The target is an FHA domain-containing protein from bacteria, shown here as a sequence that may be only one domain of it. FHA domains are best known for recognizing phosphothreonine-containing peptides.

Target sequence: MDSKLLLQSTDSPPSSVQVSLLTTDGFVLGRSDSRSSFIPDIDLADFKALEKGVSRRHAVIVRYQEKPHILDLNSINGTFLNGKRLKPDNPYMLTSGDQLGLGDLLLTISLEQ

The binder is a minibinder, a small helical protein of 78 residues. It is the first incumbent, the design each candidate has to beat.

Starting binder sequence: MSDALERLFDILKAFGDFTPEQVERIRRILSELEEVADEDEQDQIASAFFRAVSMDSIREQPEAGIEILEELLRRAKQ

Computed backbone of the complex, before any changes:
Amino acid sequence: MDSKLLLQSTDSPPSSVQVSLLTTDGFVLGRSDSRSSFIPDIDLADFKALEKGVSRRHAVIVRYQEKPHILDLNSINGTFLNGKRLKPDNPYMLTSGDQLGLGDLLLTISLEQ
Amino acid sequence: MSDALERLFDILKAFGDFTPEQVERIRRILSELEEVADEDEQDQIASAFFRAVSMDSIREQPEAGIEILEELLRRAKQ
């Protein structure tokens, strides 16, 4: 079973974040905003998220049937998996090597043991 | 109801096989959360729920998920 999820941007140098899949059942992706005290579990503010159209609460990654799945939280600019726009509130399984789009922010998914 | 709680409700209905009575309990809990928590707190509560409750458990143990929502409501009222 995969234990870690790595998200990497396409910037130079790339921004990255890693989360444990063993200790948390789900985590919200988005960007913090100085006008709000809400901070998503994966805060993409340092990934140039505002200019790329990432919502404060953009998507959630949840564990389901031992695999990570992503759900769009009805984001303003949409969530994309390998170029395909996801239907809000519907789960889509993540696989290592997938490209995740949050608006215009592109992230490569890596699953590690 | 804020967007965060609406998304949570829709996701729970999509993953769960709740009885009509359980759906009404969830609706009531979320309505009470809307009354006692501001928008930022509602966002945090929805995130806390996802951290604590697996999607497998929503279908397999629906009462456990509702009990977590009730605990989040109790904490919000303090």
């Amino acid at each position: 079973m995969d234990s870690k999820l790595l998200l990497q941007s396409t910037d130079s140098p790339p921004s990255s974040v890693q989360v444990s899949l063993l200790t948390t059942d789900g985590f919200v992706l988005g960007r913090s905003d100085s006008r709000s005290s809400f901070i998503p579990d994966i805060d993409l503010a340092d990934f140039k998220a505002l200019e790329k159209g990432v919502s404060r609460r953009h998507a959630v990654i949840v564990r389901y049937q031992e695999k990570p799945h992503i759900l769009d939280l009805n984001s303003i600019n949409g969530t994309f998996l390998n170029g395909k726009r996801l239907k809000p509130d519907n789960p889509y399984m993540l696989t290592s090597g997938d490209q995740l789009g949050l608006g215009d922010l592109l992230l490569t998914i890596s699953l590690e043991q | 109801m804020s967007d965060a709680l609406e998304r949570l409700f829709d996701i729970l209905k999509a993953f769960g096989d709740f009885t009509p009575e359980q759906v009404e309990r969830i609706r009531r809990i979320l309505s009470e959360l809307e009354e006692v928590a501001d928008e930022d707190e509602q966002d945090q509560i929805a995130s806390a729920f996802f951290r604590a409750v697996s999607m497998d458990s929503i279908r397999e143990q629906p009462e456990a998920g509702i009990e977590i929502l009730e605990e989040l409501l109790r904490r919000a009222k303090q």

Every structure and every binding outcome described here is computed; none has been measured in a laboratory.

The site on the target is mixed in character. Strand residues V28, V60, V62 and L71 offer greasy surface, with Y64 beside them. Loop residues S36 and S37 are polar, and F38 follows them. R57 is positively charged, while D25, D41 and D89 are negatively charged. The binder meets this surface with helix 1, helix 3, the loop after helix 3, and the start of helix 4. In the starting model, binder D40 hydrogen-bonds to target S36 and S37, binder F50 packs on target G26 and V60, and binder R7 pairs with target D89.

## R59E on helix 4

What happens when binder R59, which has no steady contact with the target, takes the opposite charge in the swap R59E?

Prediction: the candidate is about as likely to bind as the incumbent, by the model, so the starting design stays. The new E59 hydrogen-bonds to target Y64 and packs on it, where R59 did neither. The contacts do not explain why this apparent gain brings no predicted benefit.

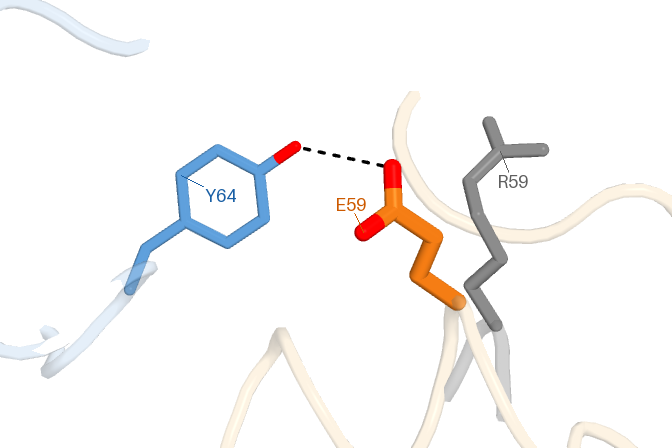
Close-up of R59E, with the old side chain gray, the new one orange and target Y64 blue. Only one of the repeated predictions is pictured each time, with dashes for its possible hydrogen bonds; the description keeps to bonds found in a majority of the models.

## D40N on helix 3

Binder D40 hydrogen-bonds to target S36 and S37, including the backbone of S37, and packs on S36. Can an uncharged side chain of similar size do its job, as in D40N?

Prediction: by the model, this candidate is far less likely to bind, and the incumbent is kept. N40 has no steady contact with the target. Elsewhere, binder D43 loses its salt bridge with target R56, and binder R51 no longer packs on target T24. Since size hardly changes, the likely reason is that this position needs the negative charge of aspartate.

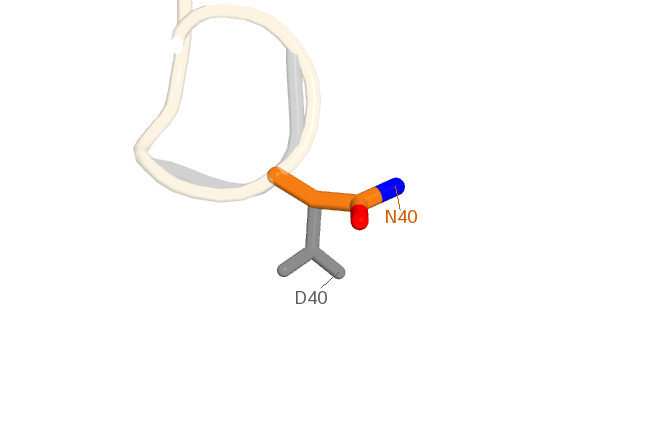
Close-up of D40N, with the old binder laid onto the new pose and no target residue close enough to be drawn.

## F50Q on helix 3

Binder F50 packs on target G26 and V60, and its backbone pairs with that of G26. What if the aromatic ring gives way to a polar chain, in the swap F50Q?

Prediction: the model rates the candidate far less likely to bind; the starting design remains the incumbent. The binder settles into a different pose, in which Q50 only grazes target T24 and D25. A plausible reason is that a polar amide is a poor replacement for an aromatic ring against V60.

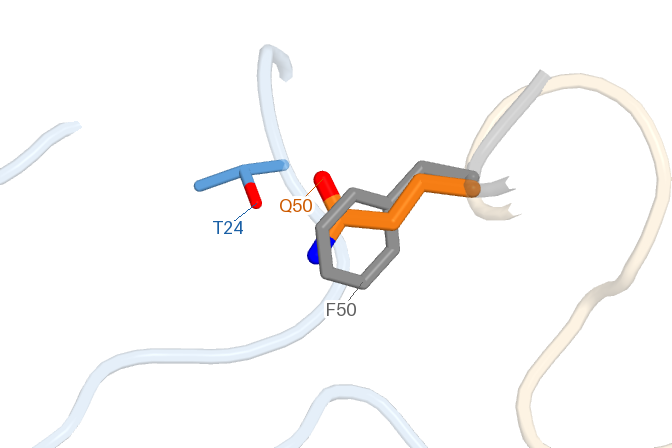
Close-up of F50Q, with the old binder laid onto the new pose and target T24 drawn.

## Q44L/S47K on helix 3

Binder Q44 packs on target F38, and binder S47 lightly touches target V28, F38 and D41. Does the surface accept a greasier residue at the first position and a long, charged one at the second, in Q44L/S47K?

Prediction: far less likely to bind, by the model, so the incumbent does not change. The model finds no reliable placement for this candidate, which leaves no new contacts to compare. One possible reason is that the larger, charged K47 sits badly beside V28 and F38, but the two swaps came together and neither can be singled out.

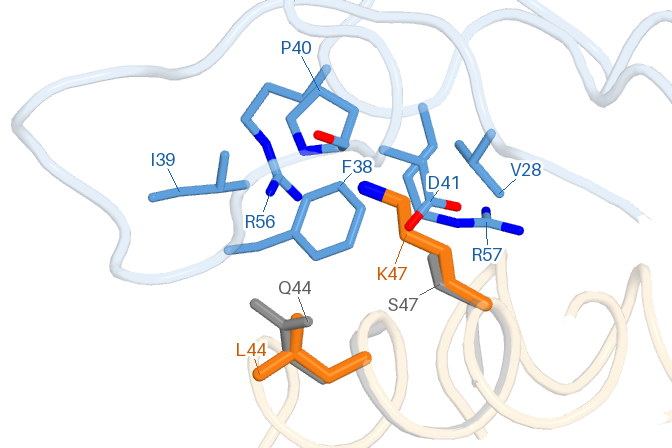
Close-up of Q44L/S47K, with the variant laid onto the earlier design's pose and target V28, F38, I39, P40, D41, R56 and R57 drawn.

## F50Y/V53I on helix 3 and the following loop

Position 50 returns, this time with an aromatic replacement, alongside a slightly larger aliphatic residue at position 53, where V53 lightly touches target D25. How does F50Y/V53I fare?

Prediction: this candidate is more likely to bind, by the model, and becomes the incumbent. Y50 keeps the backbone pairing with target G26 and the packing on G26 and V60, and adds packing on V28. I53 touches D25 as lightly as V53 did. The gain probably owes something to keeping an aromatic ring at position 50, though the pair was not tested apart.

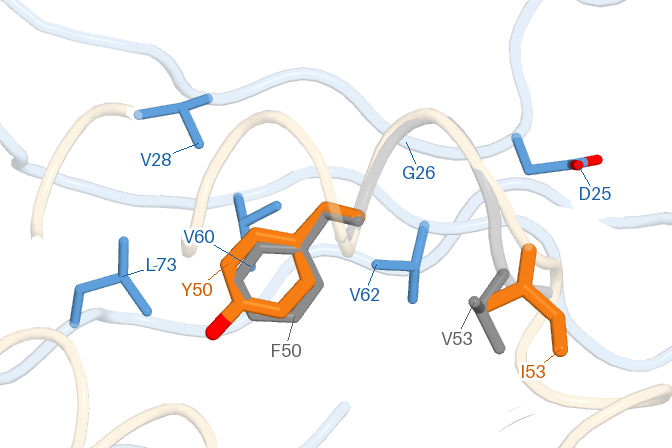
Close-up of F50Y/V53I, with target D25, G26, V28, V60, V62 and L73 drawn.

## D10E/R51Y/S54R across helix 1, helix 3 and the loop

In the incumbent, binder D10 sits near the like-charged target D89. Binder R51 has a salt bridge with target D41, packs on T24 and D41, and pairs through its backbone with D25. Binder S54 packs on target D25 and R63. What does changing all three do, in D10E/R51Y/S54R?

Prediction: the candidate is far less likely to bind, by the model, and the incumbent with Y50 and I53 holds. No dependable pose emerges, so the fate of each contact is unknown. R51Y removes the charge that pairs with D41, which may contribute, but the three swaps cannot be separated.

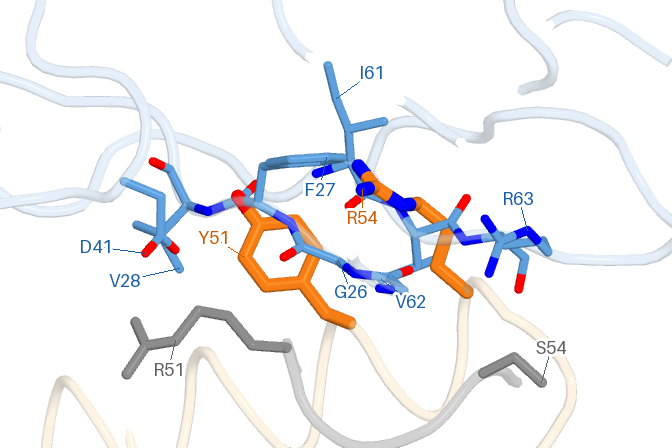
Close-up of R51Y and S54R, with the variant laid onto the earlier design's pose and target D25, G26, F27, V28, D41, I61, V62 and R63 drawn.

## D40Y/Q44N on helix 3

Binder D40 now has a salt bridge with target R56 as well as its hydrogen bonds to S36 and S37. Binder Q44 hydrogen-bonds to the backbone of S37 and packs on F38. Could a large aromatic and a shorter amide, D40Y/Q44N, take over?

Prediction: by the model, binding is far less likely, and the incumbent stays in place. The predicted pose is too uncertain to read new contacts from. Y40 lacks the negative charge of D40, which is a likely part of the problem; the share due to Q44N is unknown.

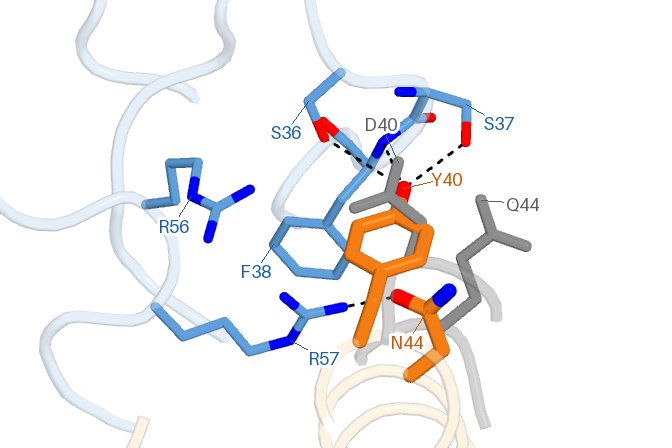
Close-up of D40Y/Q44N, with target S36, S37, F38, R56 and R57 drawn.

## D3Q/A4D/R7Y on helix 1

At this end of helix 1, binder D3 has a salt bridge with target R57, binder A4 packs on R57, and binder R7 packs on L73 and pairs with D89. What follows from the triple swap D3Q/A4D/R7Y?

Prediction: far less likely to bind, by the model; the incumbent is unchanged. Again the model cannot settle on a pose. The swaps take away the charges behind two salt bridges, at D3 and R7, which may be why, but the triple does not show which change matters most.

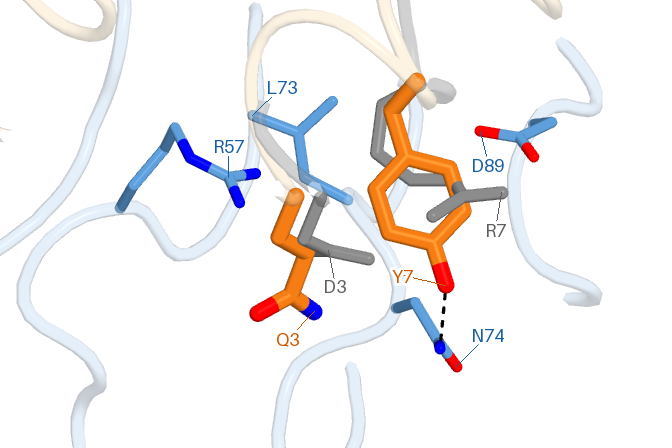
Close-up of R7Y and D3Q, with target R57, L73, N74 and D89 drawn.

## A14Y on helix 1

Binder A14 has no steady contact with the target. Is there something within reach for a large aromatic side chain, in A14Y?

Prediction: the model finds this candidate more likely to bind, and it replaces the incumbent. Y14 packs on target P91, which the small alanine did not. With only one swap made, the gain belongs to A14Y, and the added aromatic contact with proline is its likely source.

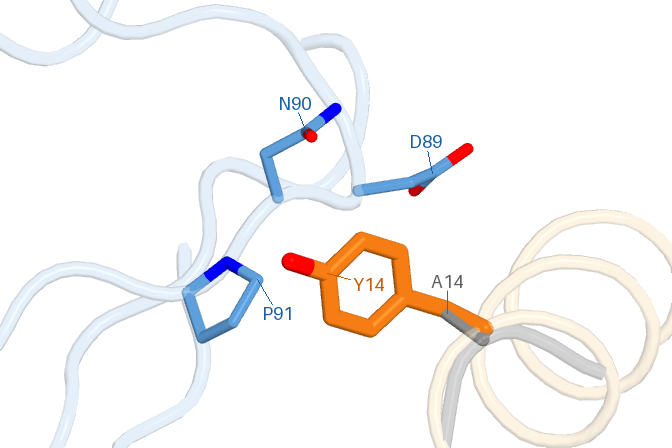
Close-up of A14Y, with target D89, N90 and P91 drawn.

## D40E/S47D on helix 3

Here D40 keeps its charge but gains length, while S47 becomes acidic. Does D40E/S47D still suit the target?

Prediction: the candidate is far less likely to bind, by the model, so the incumbent with Y14 is retained. E40 still hydrogen-bonds to target S37 and to the backbones of S37 and F38, but loses S36. D47 packs on V28 and F38 and forms a salt bridge with R57. Meanwhile, binder D3 and D43 lose their salt bridges with R57, and A4 no longer packs on it. One reading is that D47 draws R57 away from its other partners, though the effect of D40E is not separated.

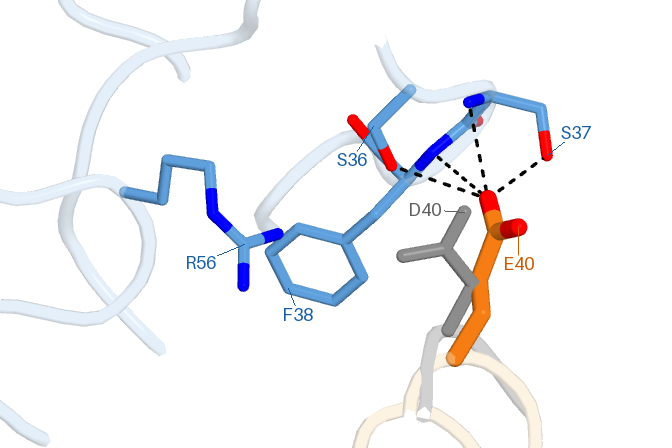
Close-up of D40E, with target S36, S37, F38 and R56 drawn.

## R7D/S47A/I58V on helices 1, 3 and 4

Now R7 reverses its charge, S47 becomes a small nonpolar residue, and I58, which has no steady target contact, is trimmed. What does R7D/S47A/I58V do?

Prediction: this candidate is more likely to bind, by the model, and is the new incumbent. D7 trades the salt bridge with target D89 for one with R57, hydrogen-bonds to N74 and keeps packing on L73, despite sitting near the like-charged D89. A47 packs on V28 and F38, which S47 only brushed. V58 still makes no steady contact. Binder D3 gives up its salt bridge with R57 but hydrogen-bonds to it through its backbone. Small, nonpolar A47 plausibly suits V28 and F38, but the gain belongs to the trio.

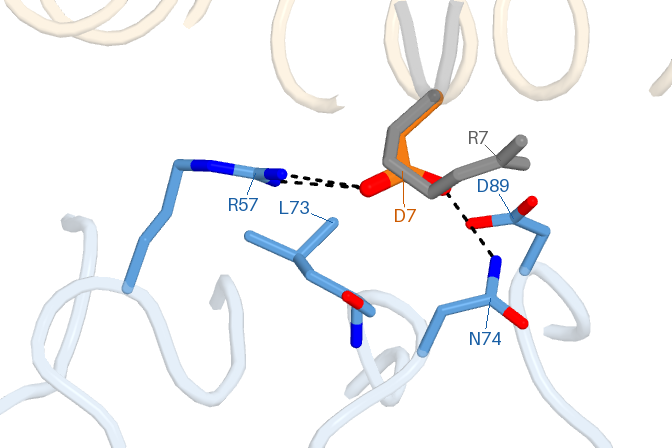
Close-up of R7D, with target R57, L73, N74 and D89 drawn.

## R51Y/M55Q on helices 3 and 4

R51Y returns with a new partner. Binder M55 packs on target V62 and Y64 and pairs through its backbone with R63. Does R51Y/M55Q hold the interface?

Prediction: by the model it is far less likely to bind, and the incumbent remains. There is no trustworthy pose to compare. The pair removes the positive charge facing target D41 and puts a polar chain against V62 and Y64; either could hurt, and the test does not say which does.

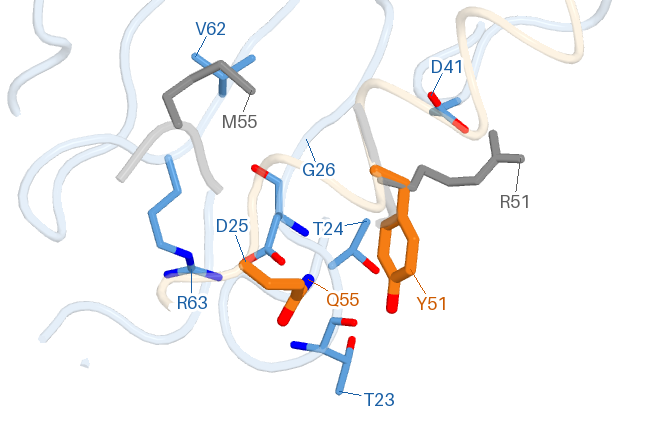
Close-up of R51Y/M55Q, with the variant laid onto the earlier design's pose and target T23, T24, D25, G26, D41, V62 and R63 drawn.

## A4L/D7R/Y50D on helices 1 and 3

This candidate enlarges A4, which packs on target R57, restores arginine at position 7, and replaces the aromatic Y50 with an acid. What does A4L/D7R/Y50D bring?

Prediction: far less likely to bind, by the model, leaving the incumbent as it was. The placement is too unsure for contacts to be read. Losing the aromatic ring that packs on G26, V28 and V60 is a likely contributor, but A4L and D7R may also play a part.

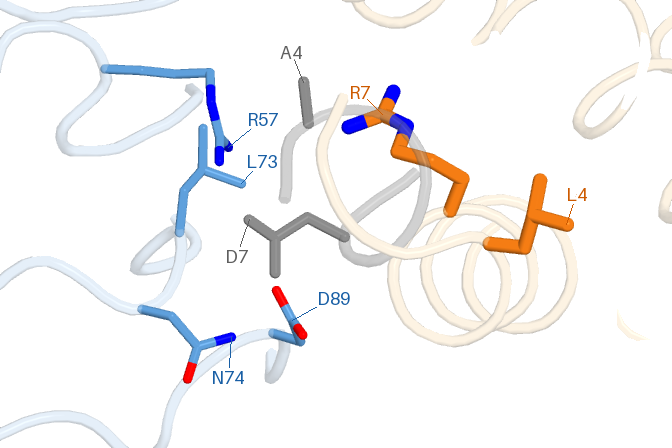
Close-up of D7R and A4L, with the variant laid onto the earlier design's pose and target R57, L73, N74 and D89 drawn.

## I53E in the loop after helix 3

Binder I53 only lightly touches target D25. Does it matter if this aliphatic residue becomes acidic, in I53E?

Prediction: the candidate is far less likely to bind, by the model, and the incumbent is kept. E53 has no steady contact with the target. A negative charge near D25 may be unwelcome, but so slight a lost contact does not account for so large a drop.

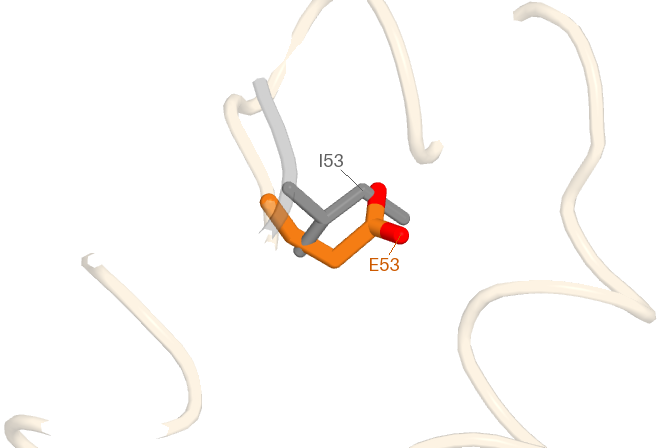
Close-up of I53E, with the old binder laid onto the new pose and no target residue close enough to be drawn.

## A47D on helix 3

Binder A47 packs on target V28 and F38. What does an acidic side chain do there on its own, in A47D?

Prediction: binding becomes far less likely, by the model, so the incumbent keeps its alanine. The candidate has no well-defined pose. As the only swap, A47D carries the whole predicted loss, and a charge set against greasy V28 and F38 is a reasonable explanation.

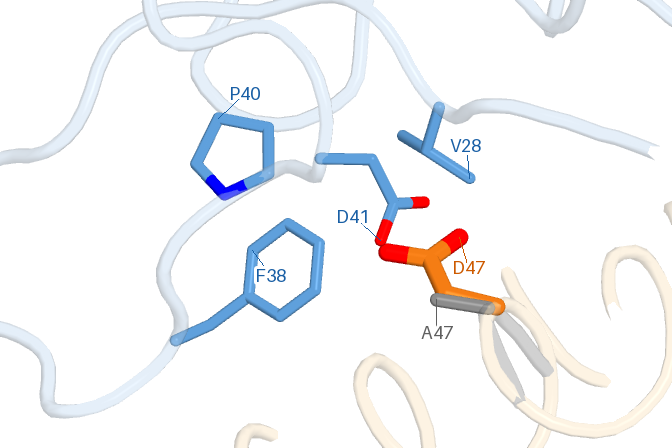
Close-up of A47D, with the variant laid onto the earlier design's pose and target V28, F38, P40 and D41 drawn.

## D3E/D7N on helix 1

Binder D3 hydrogen-bonds to target R57 through its backbone, and D7 has its salt bridge with R57 close to D89. What if D3 gains length and D7 loses its charge, in D3E/D7N?

Prediction: the candidate is about as likely to bind as the incumbent, by the model, so no change is carried forward. N7 hydrogen-bonds to both R57 and D89 and still packs on L73. E3 only skims R57, L73 and N74, and binder I11 stops packing on D89. Removing the charge at position 7 ends both the attraction to R57 and the clash of like charges with D89, which may roughly cancel.

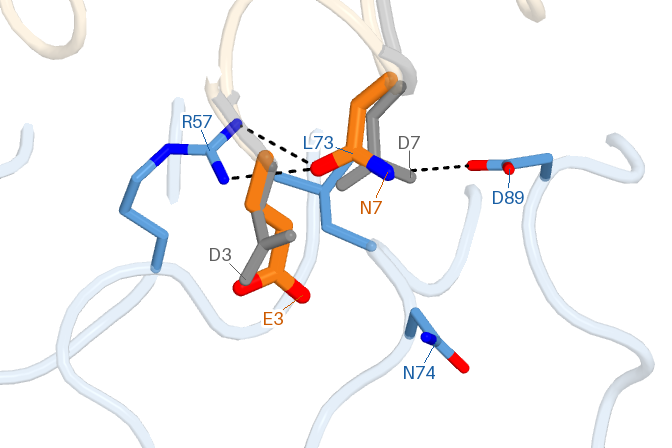
Close-up of D7N and D3E, with target R57, L73, N74 and D89 drawn.

## The final design

Which design stands at the end? It is the incumbent carrying F50Y, V53I, A14Y, R7D, S47A and I58V, and by the model it is far more likely to bind than the starting design.

Final binder sequence: MSDALEDLFDILKYFGDFTPEQVERIRRILSELEEVADEDEQDQIAAAFYRAISMDSVREQPEAGIEILEELLRRAKQ

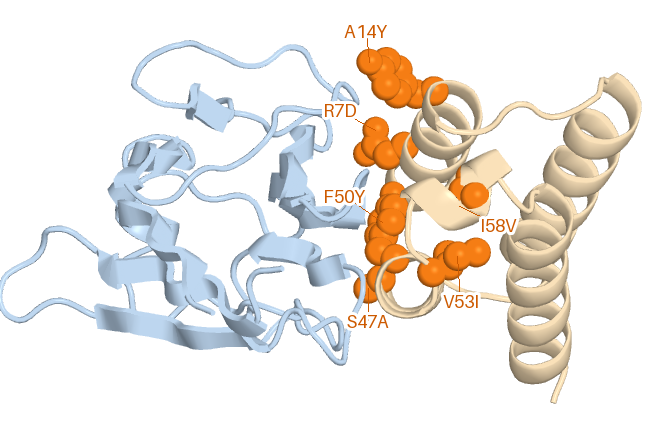
The whole final complex, with the target pale blue, the binder pale orange, and the side chains that differ from the start shown as orange spheres.

## What this target wants from a binder

The predictions favor an aspartate at binder position 40, facing target S36 and S37. Asparagine alone fails there, and glutamate and tyrosine fail in company with other swaps. At position 50 they favor an aromatic ring against G26, V28 and V60: glutamine alone is a large step back, and aspartate falls within a losing trio.

Position 47, beside V28 and F38, calls for something small and uncharged. Alanine sits in a winning trio, while aspartate on its own is strongly disfavored. At position 14, a tyrosine reaching P91 is a clear predicted gain. Position 53 favors an aliphatic residue over glutamate, though its contacts do not show why it matters so much.

Near R57 and D89, position 7 accepts aspartate or, paired with D3E, asparagine. Keeping R51 opposite D41 and M55 against V62 and Y64 looks prudent, but their replacements were only tested in groups. Position 59 appears tolerant, and a new contact there earns nothing by itself. The main things to avoid are acidic groups at positions 47 and 53, and loss of the charge at 40 or the ring at 50.